Researcher: A tyrosine sits beside a proline in a loop of our target, a DUF1934 domain-containing protein from Cetobacterium. We start from a 65-residue minibinder.

Target: MIKLKIDSIDKFGERTIEEVEAIKIEEHNSIIYRYSNEYGKTMMRISEKLIEIIRTGEIESSQIIIEGETTDFIYKTPYIHATFQLYTKKVEYKEKELTIYYSIYDNNVEINKLKIRVRELSNEIIN

Starting binder: MLELYLLVRRRDNRYRVYLAFRTRDGRLYRPPDGIVFLFEDEDDFEEFRRFFEERYGDRVRFRYE

Modelled complex:
């Protein structure tokens, strides 16, 4: 189990910070983080050219992130069933920190831009 | 049971509505994904609000800034 910090800020200045305990799985060419909260489970797979963020449970969503491309963002809850489009401007992964810049579109209208940072907190404050 | 809170931010004549979900300890969880509903007109926002309140009743709450 490791600690992840997920820090996002949108184009309106709205910030969201989440800290979770995750299982980290290192595969041949990817890193997978899996974590849970009371609304479901999240799997984040980070590959050289592809990032997948899949949520299952009470909140279901699927984000496929490919630098320079527009992909579907499916979002389902008991109240809202929607498909958005994501355009990913930039993806950086270095020193166990992932930074993603994407724009969200609904019916070809940009509704938001987001900068997301995901990093491992290497801080076991042991003592 | 999932309870939806719609967090309403108003600036000038614009409305931004974010999704949040109530945890068992009464706090709000906000997914870090950037989903937001935008309204340039109070009438459009009121139509959105009425739609959710009529359809979901007390399972959806609007929280104003």
């Amino acid at each position: 189990m490791i600690k992840l910090k997920i820090d996002s800020i949108d184009k309106f200045g709205e910030r969201t910070i989440e800290e979770v305990e995750a299982i980290k799985i290192e595969e041949h060419n990817s890193i997978i983080y899996r974590y849970s909260n009371e609304y479901g489970k999240t799997m984040m797979r980070i590959s050289e050219k592809l990032i997948e963020i899949i949520r299952t449970g009470e909140i279901e969503s699927s984000q496929i992130i490919i630098e320079g491309e527009t992909t579907d963002f499916i979002y389902k809850t008991p109240y809202i069933h929607a498909t958005f489009q994501l355009y990913t401007k930039k993806v950086e992964y270095k020193e166990k920190e992932l930074t993603i810049y994407y724009s969200i579109y609904d019916n070809n209208v940009e509704i938001n831009k987001l900068k997301i940072r995901v990093r491992e907190l290497s801080n076991e404050i042991i003592n | 049971m999932l309870e939806l809170y719609l967090l309403v931010r108003r600036r000038d004549n614009r409305y931004r509505v974010y999704l949040a979900f109530r945890t068992r300890d009464g706090r709000l969880y906000r997914p870090p994904d950037g989903i937001v509903f935008l309204f340039e007109d109070e009438d459009d926002f009121e139509e959105f609000r009425r739609f959710f309140e009529e359809r979901y009743g007390d399972r959806v709450r609007f929280r104003y800034e």

What surrounds that tyrosine?

Modeller: It is target Y79, and binder L2, L4, Y56, R59 and V60 gather around it. Nearby, binder I35 lies against target F73, Y75 and F84. The site also has charged residues, including target D10, E14, E38 and R55. Every structure and binding effect here is a prediction; none of these binders has been made or tested.

Researcher: The first candidate carries R24Q, D33E and F37L. How does it compare?

Modeller: It ranks about level with the start, which remains the running best. In the binder's loops, Q24 keeps the backbone hydrogen bond to target E38, and the longer E33 reaches target R55 for a salt bridge. On strand 4, L37 only grazes target I80, where phenylalanine made firm contact. Gain and loss may cancel.

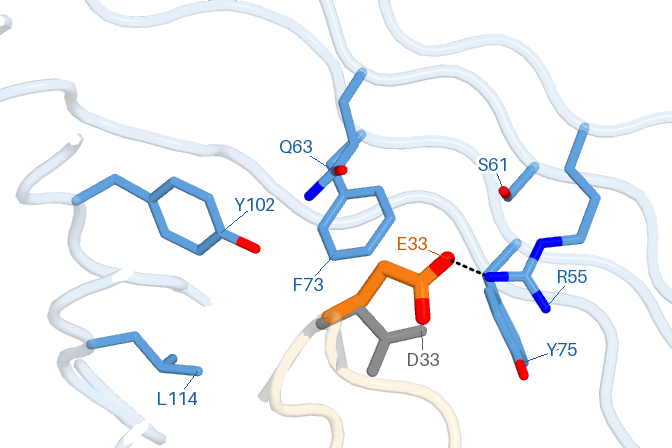
Binder D33E near target R55, F73 and Y102, with the old side chain gray, the new one orange and target residues blue. These views use one predicted model apiece and draw its polar contacts as dashes; the text counts only contacts that most of the models share.

Researcher: What about E3Y, Y18P and T23N?

Modeller: That candidate ranks lower. Binder Y18, on strand 2, hydrogen-bonded to target D10 and lay against target E14. Proline does neither, and lacks the backbone NH used in strand pairing, so it is my main suspect. Binder N23 adds a hydrogen bond to target E38, while position 3 stays peripheral.

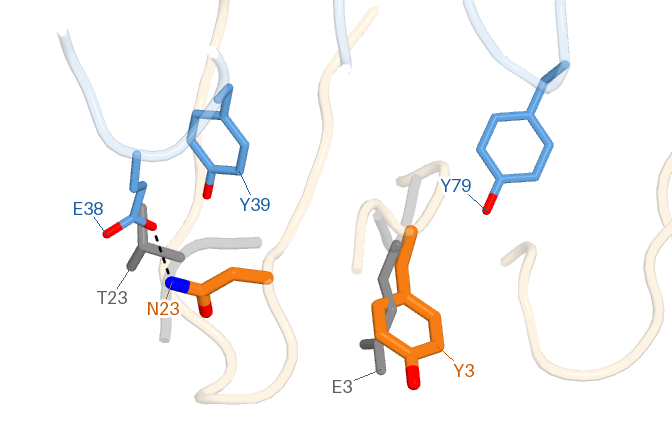
Binder T23N and E3Y with target E38, Y39 and Y79.

Researcher: And L28I with Y56F?

Modeller: The ranking is essentially unchanged, so neither is kept. Binder position 28 makes no lasting target contact either way. On the binder's helix, F56 loses the hydrogen bond to the backbone of target Y79 but still rests against that residue, suggesting the hydroxyl is dispensable.

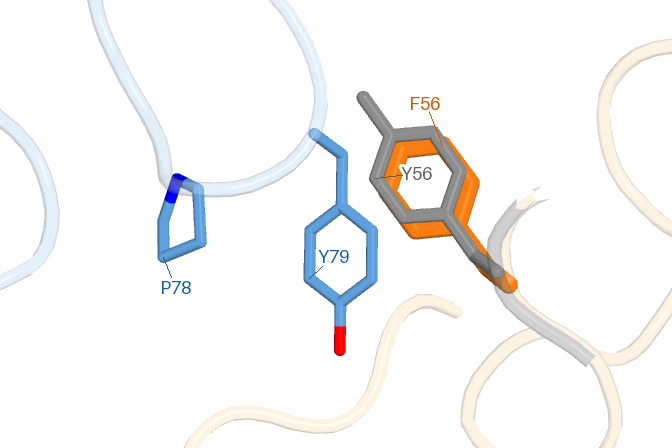
Binder Y56F beside target P78 and Y79.

Researcher: How do Y18R, T23N and P31E fare?

Modeller: They rank higher, and all three enter the running best. Binder R18 replaces a hydrogen bond to target D10 with a salt bridge. Loop residue P31 scarcely reached the target, whereas E31 pairs with target R55 and hydrogen-bonds to target Y75. Binder D33 now engages that arginine too. N23 stays against target E38 but loses the backbone bond to target Y39. Charge matching is a plausible explanation, though no substitution can take the credit alone.

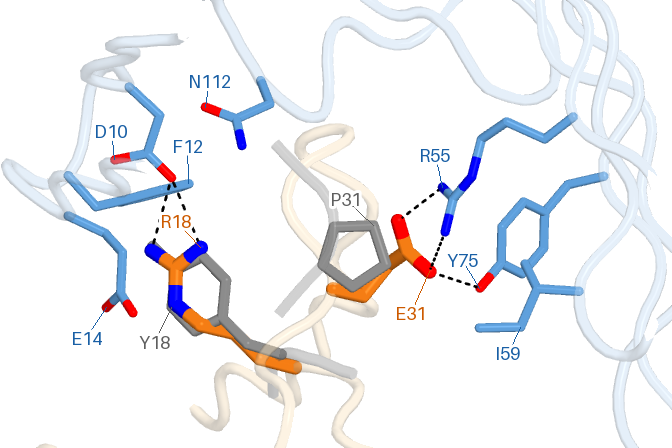
Binder Y18R and P31E with target D10, E14, R55 and Y75.

Researcher: From that design, what do L4F and N23V do?

Modeller: The pair ranks lower. Binder V23 still touches target E38, and F4, on strand 1, adds target P78 to its contact with Y79. But binder L2 loses its backbone bond to that tyrosine, and binder L19 leaves target Y75 and I80. The larger ring may displace its neighbours.

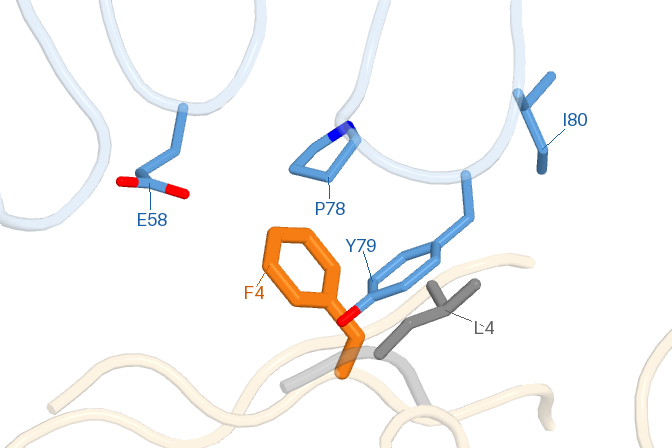
Binder L4F among target E58, P78, Y79 and I80.

Researcher: What happens with F37M and R59K?

Modeller: This candidate falls below the running best. Binder M37 keeps the contact with target I80. Loop residue R59 lay against target Y79 and hydrogen-bonded to it, while lysine only brushes it, perhaps because it lacks arginine's flat face. Binder E31 also loses its salt bridge to target R55.

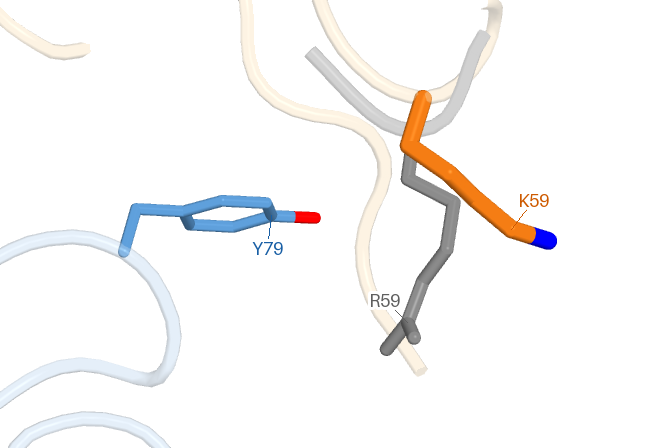
Binder R59K beside target Y79.

Researcher: Next come N23E, I35F and R59Y.

Modeller: Together they rank far lower. No reliable bound arrangement emerges, so there are no new contacts to read. The old ones suggest hazards: binder E23 would bring a negative charge beside target E38, and F35 could crowd the target aromatics around isoleucine. Position 59 also gives up its arginine beside target Y79. I cannot separate these effects.

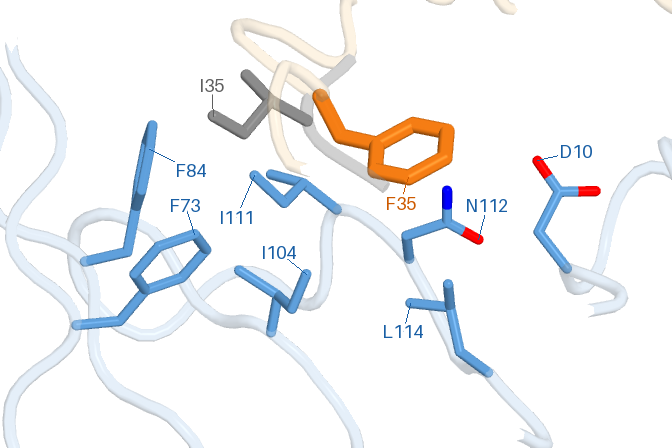
Binder I35F with target F73, F84, I104 and L114.

Researcher: How about L2V and F52E?

Modeller: They rank far lower than the running best. Binder L2 spanned target Y39, E58, P78 and Y79, but the shorter valine reaches only E58. On the binder's helix, E52 abandons the contact phenylalanine made with target I80. Both remove nonpolar cover from the same target loop, and a carboxylate probably suits that spot poorly.

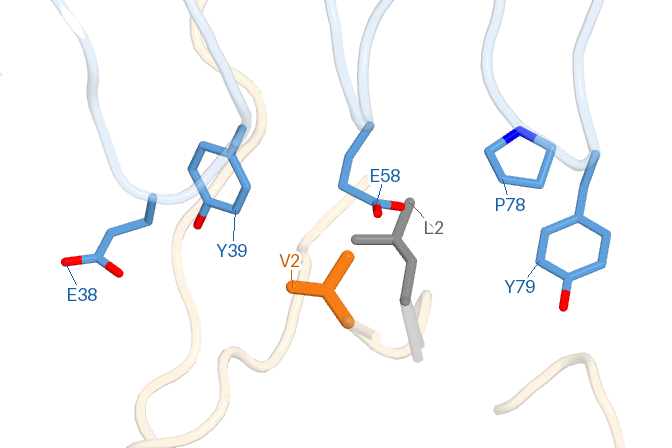
Binder L2V near target Y39, E58, P78 and Y79.

Researcher: And L4I with R30A?

Modeller: The ranking drops far lower, and the binder's placement is too uncertain to interpret. Binder L4 had touched target Y79, and isoleucine branches closer to the backbone, which could alter that fit. Alanine cannot make the salt bridge from binder R30, on strand 3, to target E14. Which matters more is unclear.

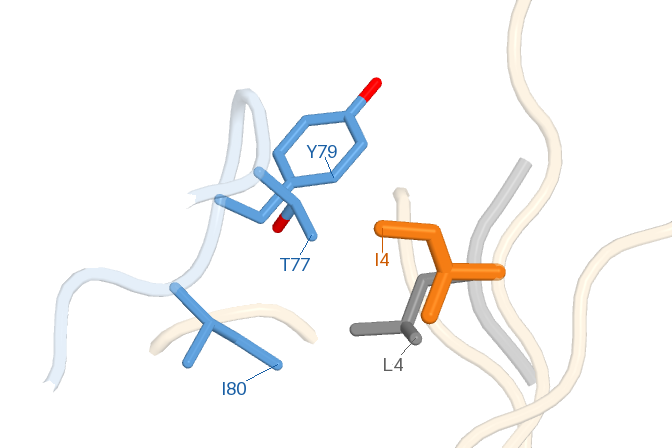
Binder L4I with target T77, Y79 and I80.

Researcher: Where do R30G and L38Y land?

Modeller: Far lower in the ranking. Binder G30 trades the salt bridge to target E14 for a backbone bond to target Y39, and Y38 loses leucine's contact with target I111. The binder's R18 and E31 salt bridges also disappear. Glycine may loosen the strand leading into the 31–35 loop, though the bulkier tyrosine could contribute.

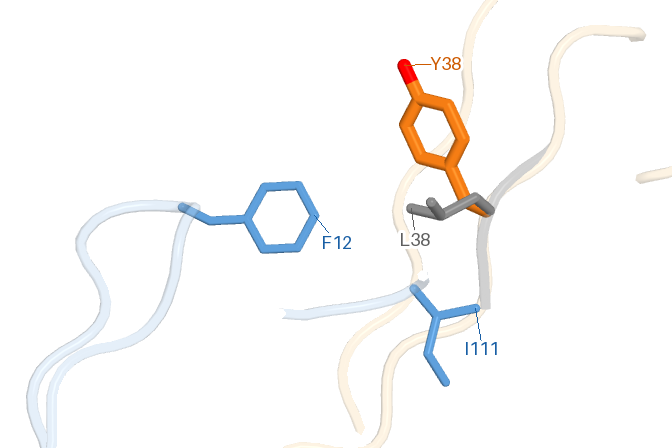
Binder L38Y near target F12 and I111.

Researcher: What is the effect of F21M and Y29H?

Modeller: They rank about the same, and the running best stays. On strand 2, binder M21 keeps target Y39 and I59 but loses T77. On strand 3, H29 gives up tyrosine's contact with target Y39 and its hydrogen bond to target R55. Those lost contacts appear expendable, or are offset by small gains elsewhere.

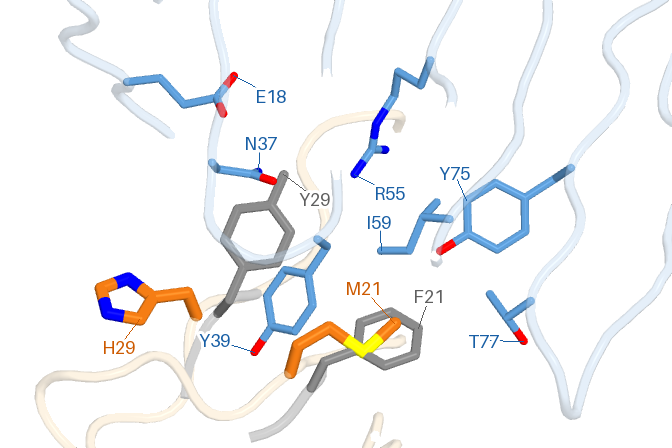
Binder F21M and Y29H with target Y39, R55, I59 and T77.

Researcher: Then L2I and E31F?

Modeller: That combination ranks far lower. Binder I2 keeps its backbone bond to target Y79 but no longer nestles against that residue or target Y39. Binder F31 touches target R55, I59 and Y75, yet cannot form glutamate's salt bridge or hydrogen bond. Filling this space may be no substitute for matching its polar groups, although the change at position 2 clouds the comparison.

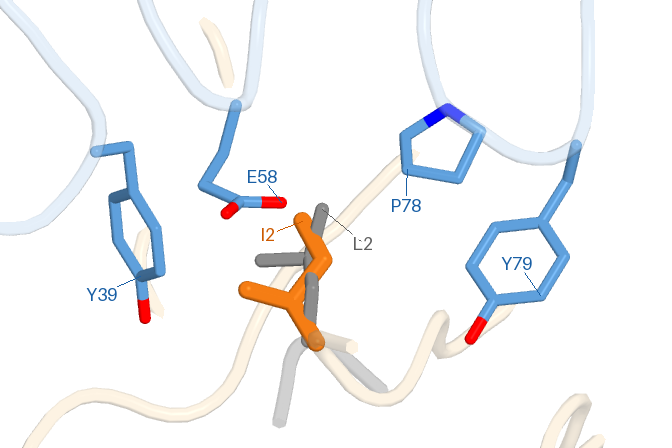
Binder L2I among target Y39, E58, P78 and Y79.

Researcher: What about R30Y and R59Y?

Modeller: This candidate ranks higher and becomes the running best. Binder Y59 lies against target Y79 without arginine's hydrogen bond, so a broad, flat side chain may be enough there. Binder Y30 only skims target T16 and loses the salt bridge to target E14, but binder R9, R16 and R18 now pair with that glutamate, R18 having left target D10. The contacts don't show which substitution helps. They do suggest that R30's charge is replaceable, and the outcome makes R59Y a less likely culprit in its earlier combination with N23E and I35F.

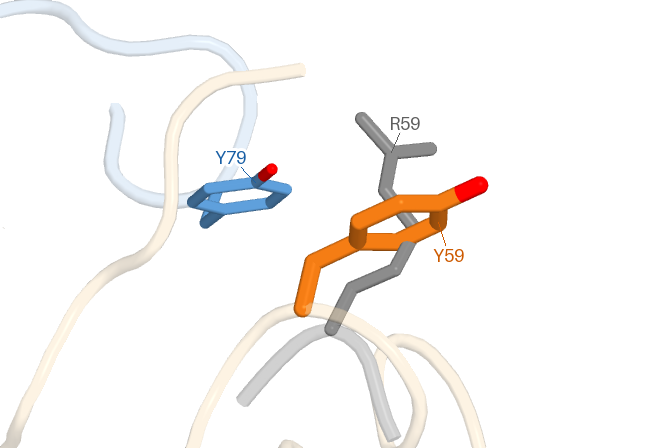
Binder R59Y beside target Y79.

Researcher: On that background, how do L4M, R9K and I35D do?

Modeller: They rank far lower, with no trustworthy model of the complex. Binder L4 had touched target Y79 and I80, and R9 paired with target E14. Methionine and lysine roughly preserve their chemistry. Aspartate at binder position 35 would put a charge against target F73, Y75 and F84, making it the likeliest cause.

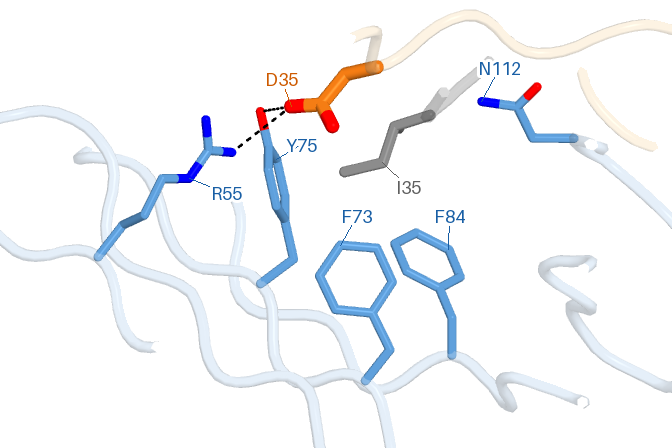
Binder I35D with target F73, Y75 and F84.

Researcher: And Y29L, E31P and F52Y?

Modeller: The result ranks far lower. Binder L29 touches target E38 but cannot make tyrosine's hydrogen bonds to target E18 and R55. P31 touches target I59 and forfeits glutamate's links to target R55 and Y75. Binder Y52 keeps target I80 but loses Y79. Since Y29H was tolerated earlier alongside F21M, I suspect positions 31 and 52 more.

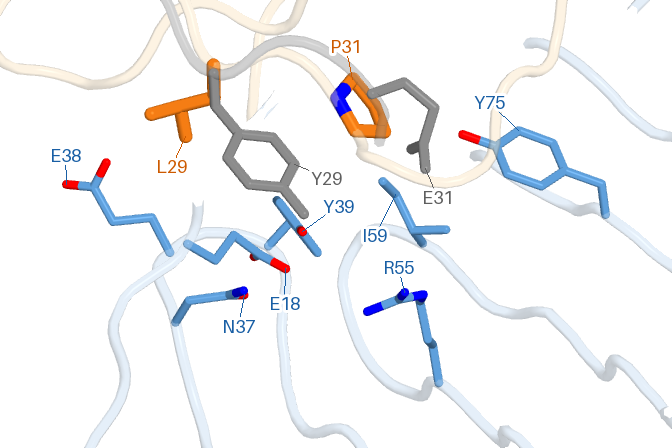
Binder Y29L and E31P with target E18, E38, R55, I59 and Y75.

Researcher: What do R16H, N23Q and F52W give?

Modeller: A candidate ranking far lower than the running best. On strand 2, binder H16 keeps target F12 but loses the salt bridge to target E14, as does the neighbouring R18. Binder Q23 keeps the backbone bond to target Y39 but not asparagine's side-chain bond. W52 still meets target Y79 and I80, so any cost of its bulk is not evident from its contacts. Weaker charge pairing may explain part of the drop.

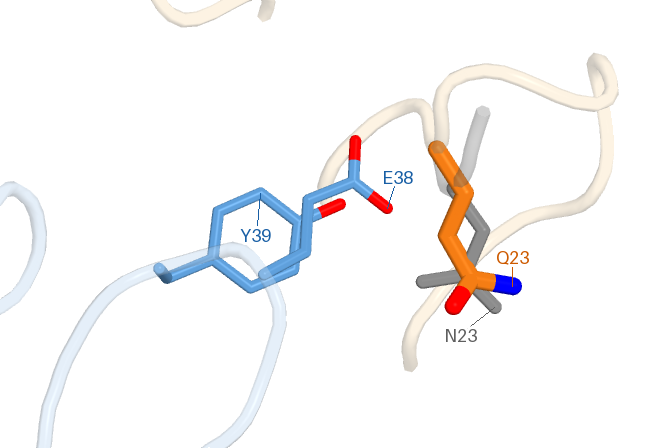
Binder N23Q beside target E38 and Y39.

Researcher: How do R18P, A20G and I35L compare?

Modeller: They rank far lower. Binder P18 loses arginine's hold on target E14, G20 makes no lasting target contact, like alanine before it, and L35 keeps the same aromatic partners as isoleucine. Proline and glycine together probably destabilize strand 2, consistent with the earlier Y18P candidate.

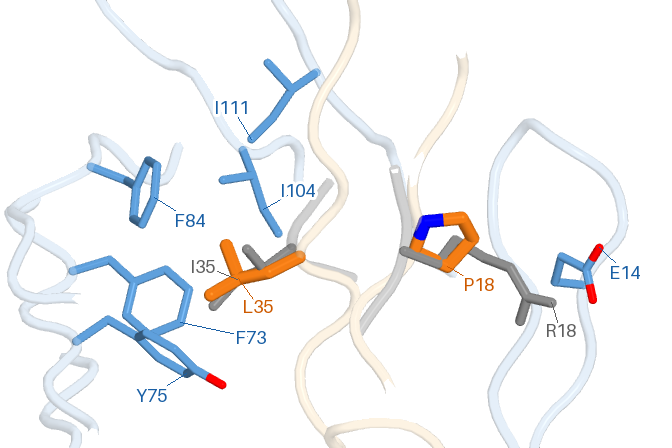
Binder I35L and R18P with target E14, F73, Y75 and F84.

Researcher: Which design is best overall?

Modeller: The one carrying Y18R, T23N, R30Y, P31E and R59Y. It ranks far higher than the start, and its predicted interface is confident.

Final binder: MLELYLLVRRRDNRYRVRLAFRNRDGRLYYEPDGIVFLFEDEDDFEEFRRFFEERYGDYVRFRYE

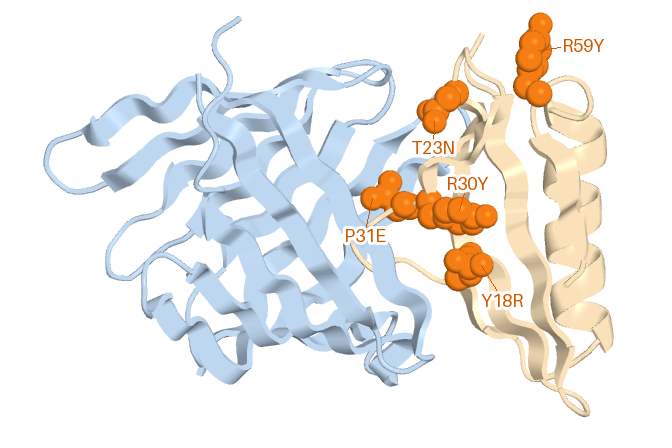
The final complex, with the target pale blue, the binder pale orange and side chains that differ from the start as orange spheres.

Researcher: So what does this target want from a binder?

Modeller: The predictions favor nonpolar cover around target Y79 and I80: leucines at binder positions 2 and 4, phenylalanine at 52, and aromatic rings at 56 and 59. They favor isoleucine at binder 35 against target F73, Y75 and F84, and leucine at 38 against target I111.

The favored charges are arginines at binder 9, 16 and 18 facing target E14, and acidic residues at 31 and 33 facing target R55. Binder positions 22 to 24 supply backbone hydrogen bonds to target E38 and Y39, with asparagine at 23 in the best design.

The predictions argue against proline or glycine in the binder's strands, acids at 35 or 52, beta-branched replacements for L2 and L4, and losing the carboxylate at 31. Because substitutions always come in groups here, each single-position preference remains an inference.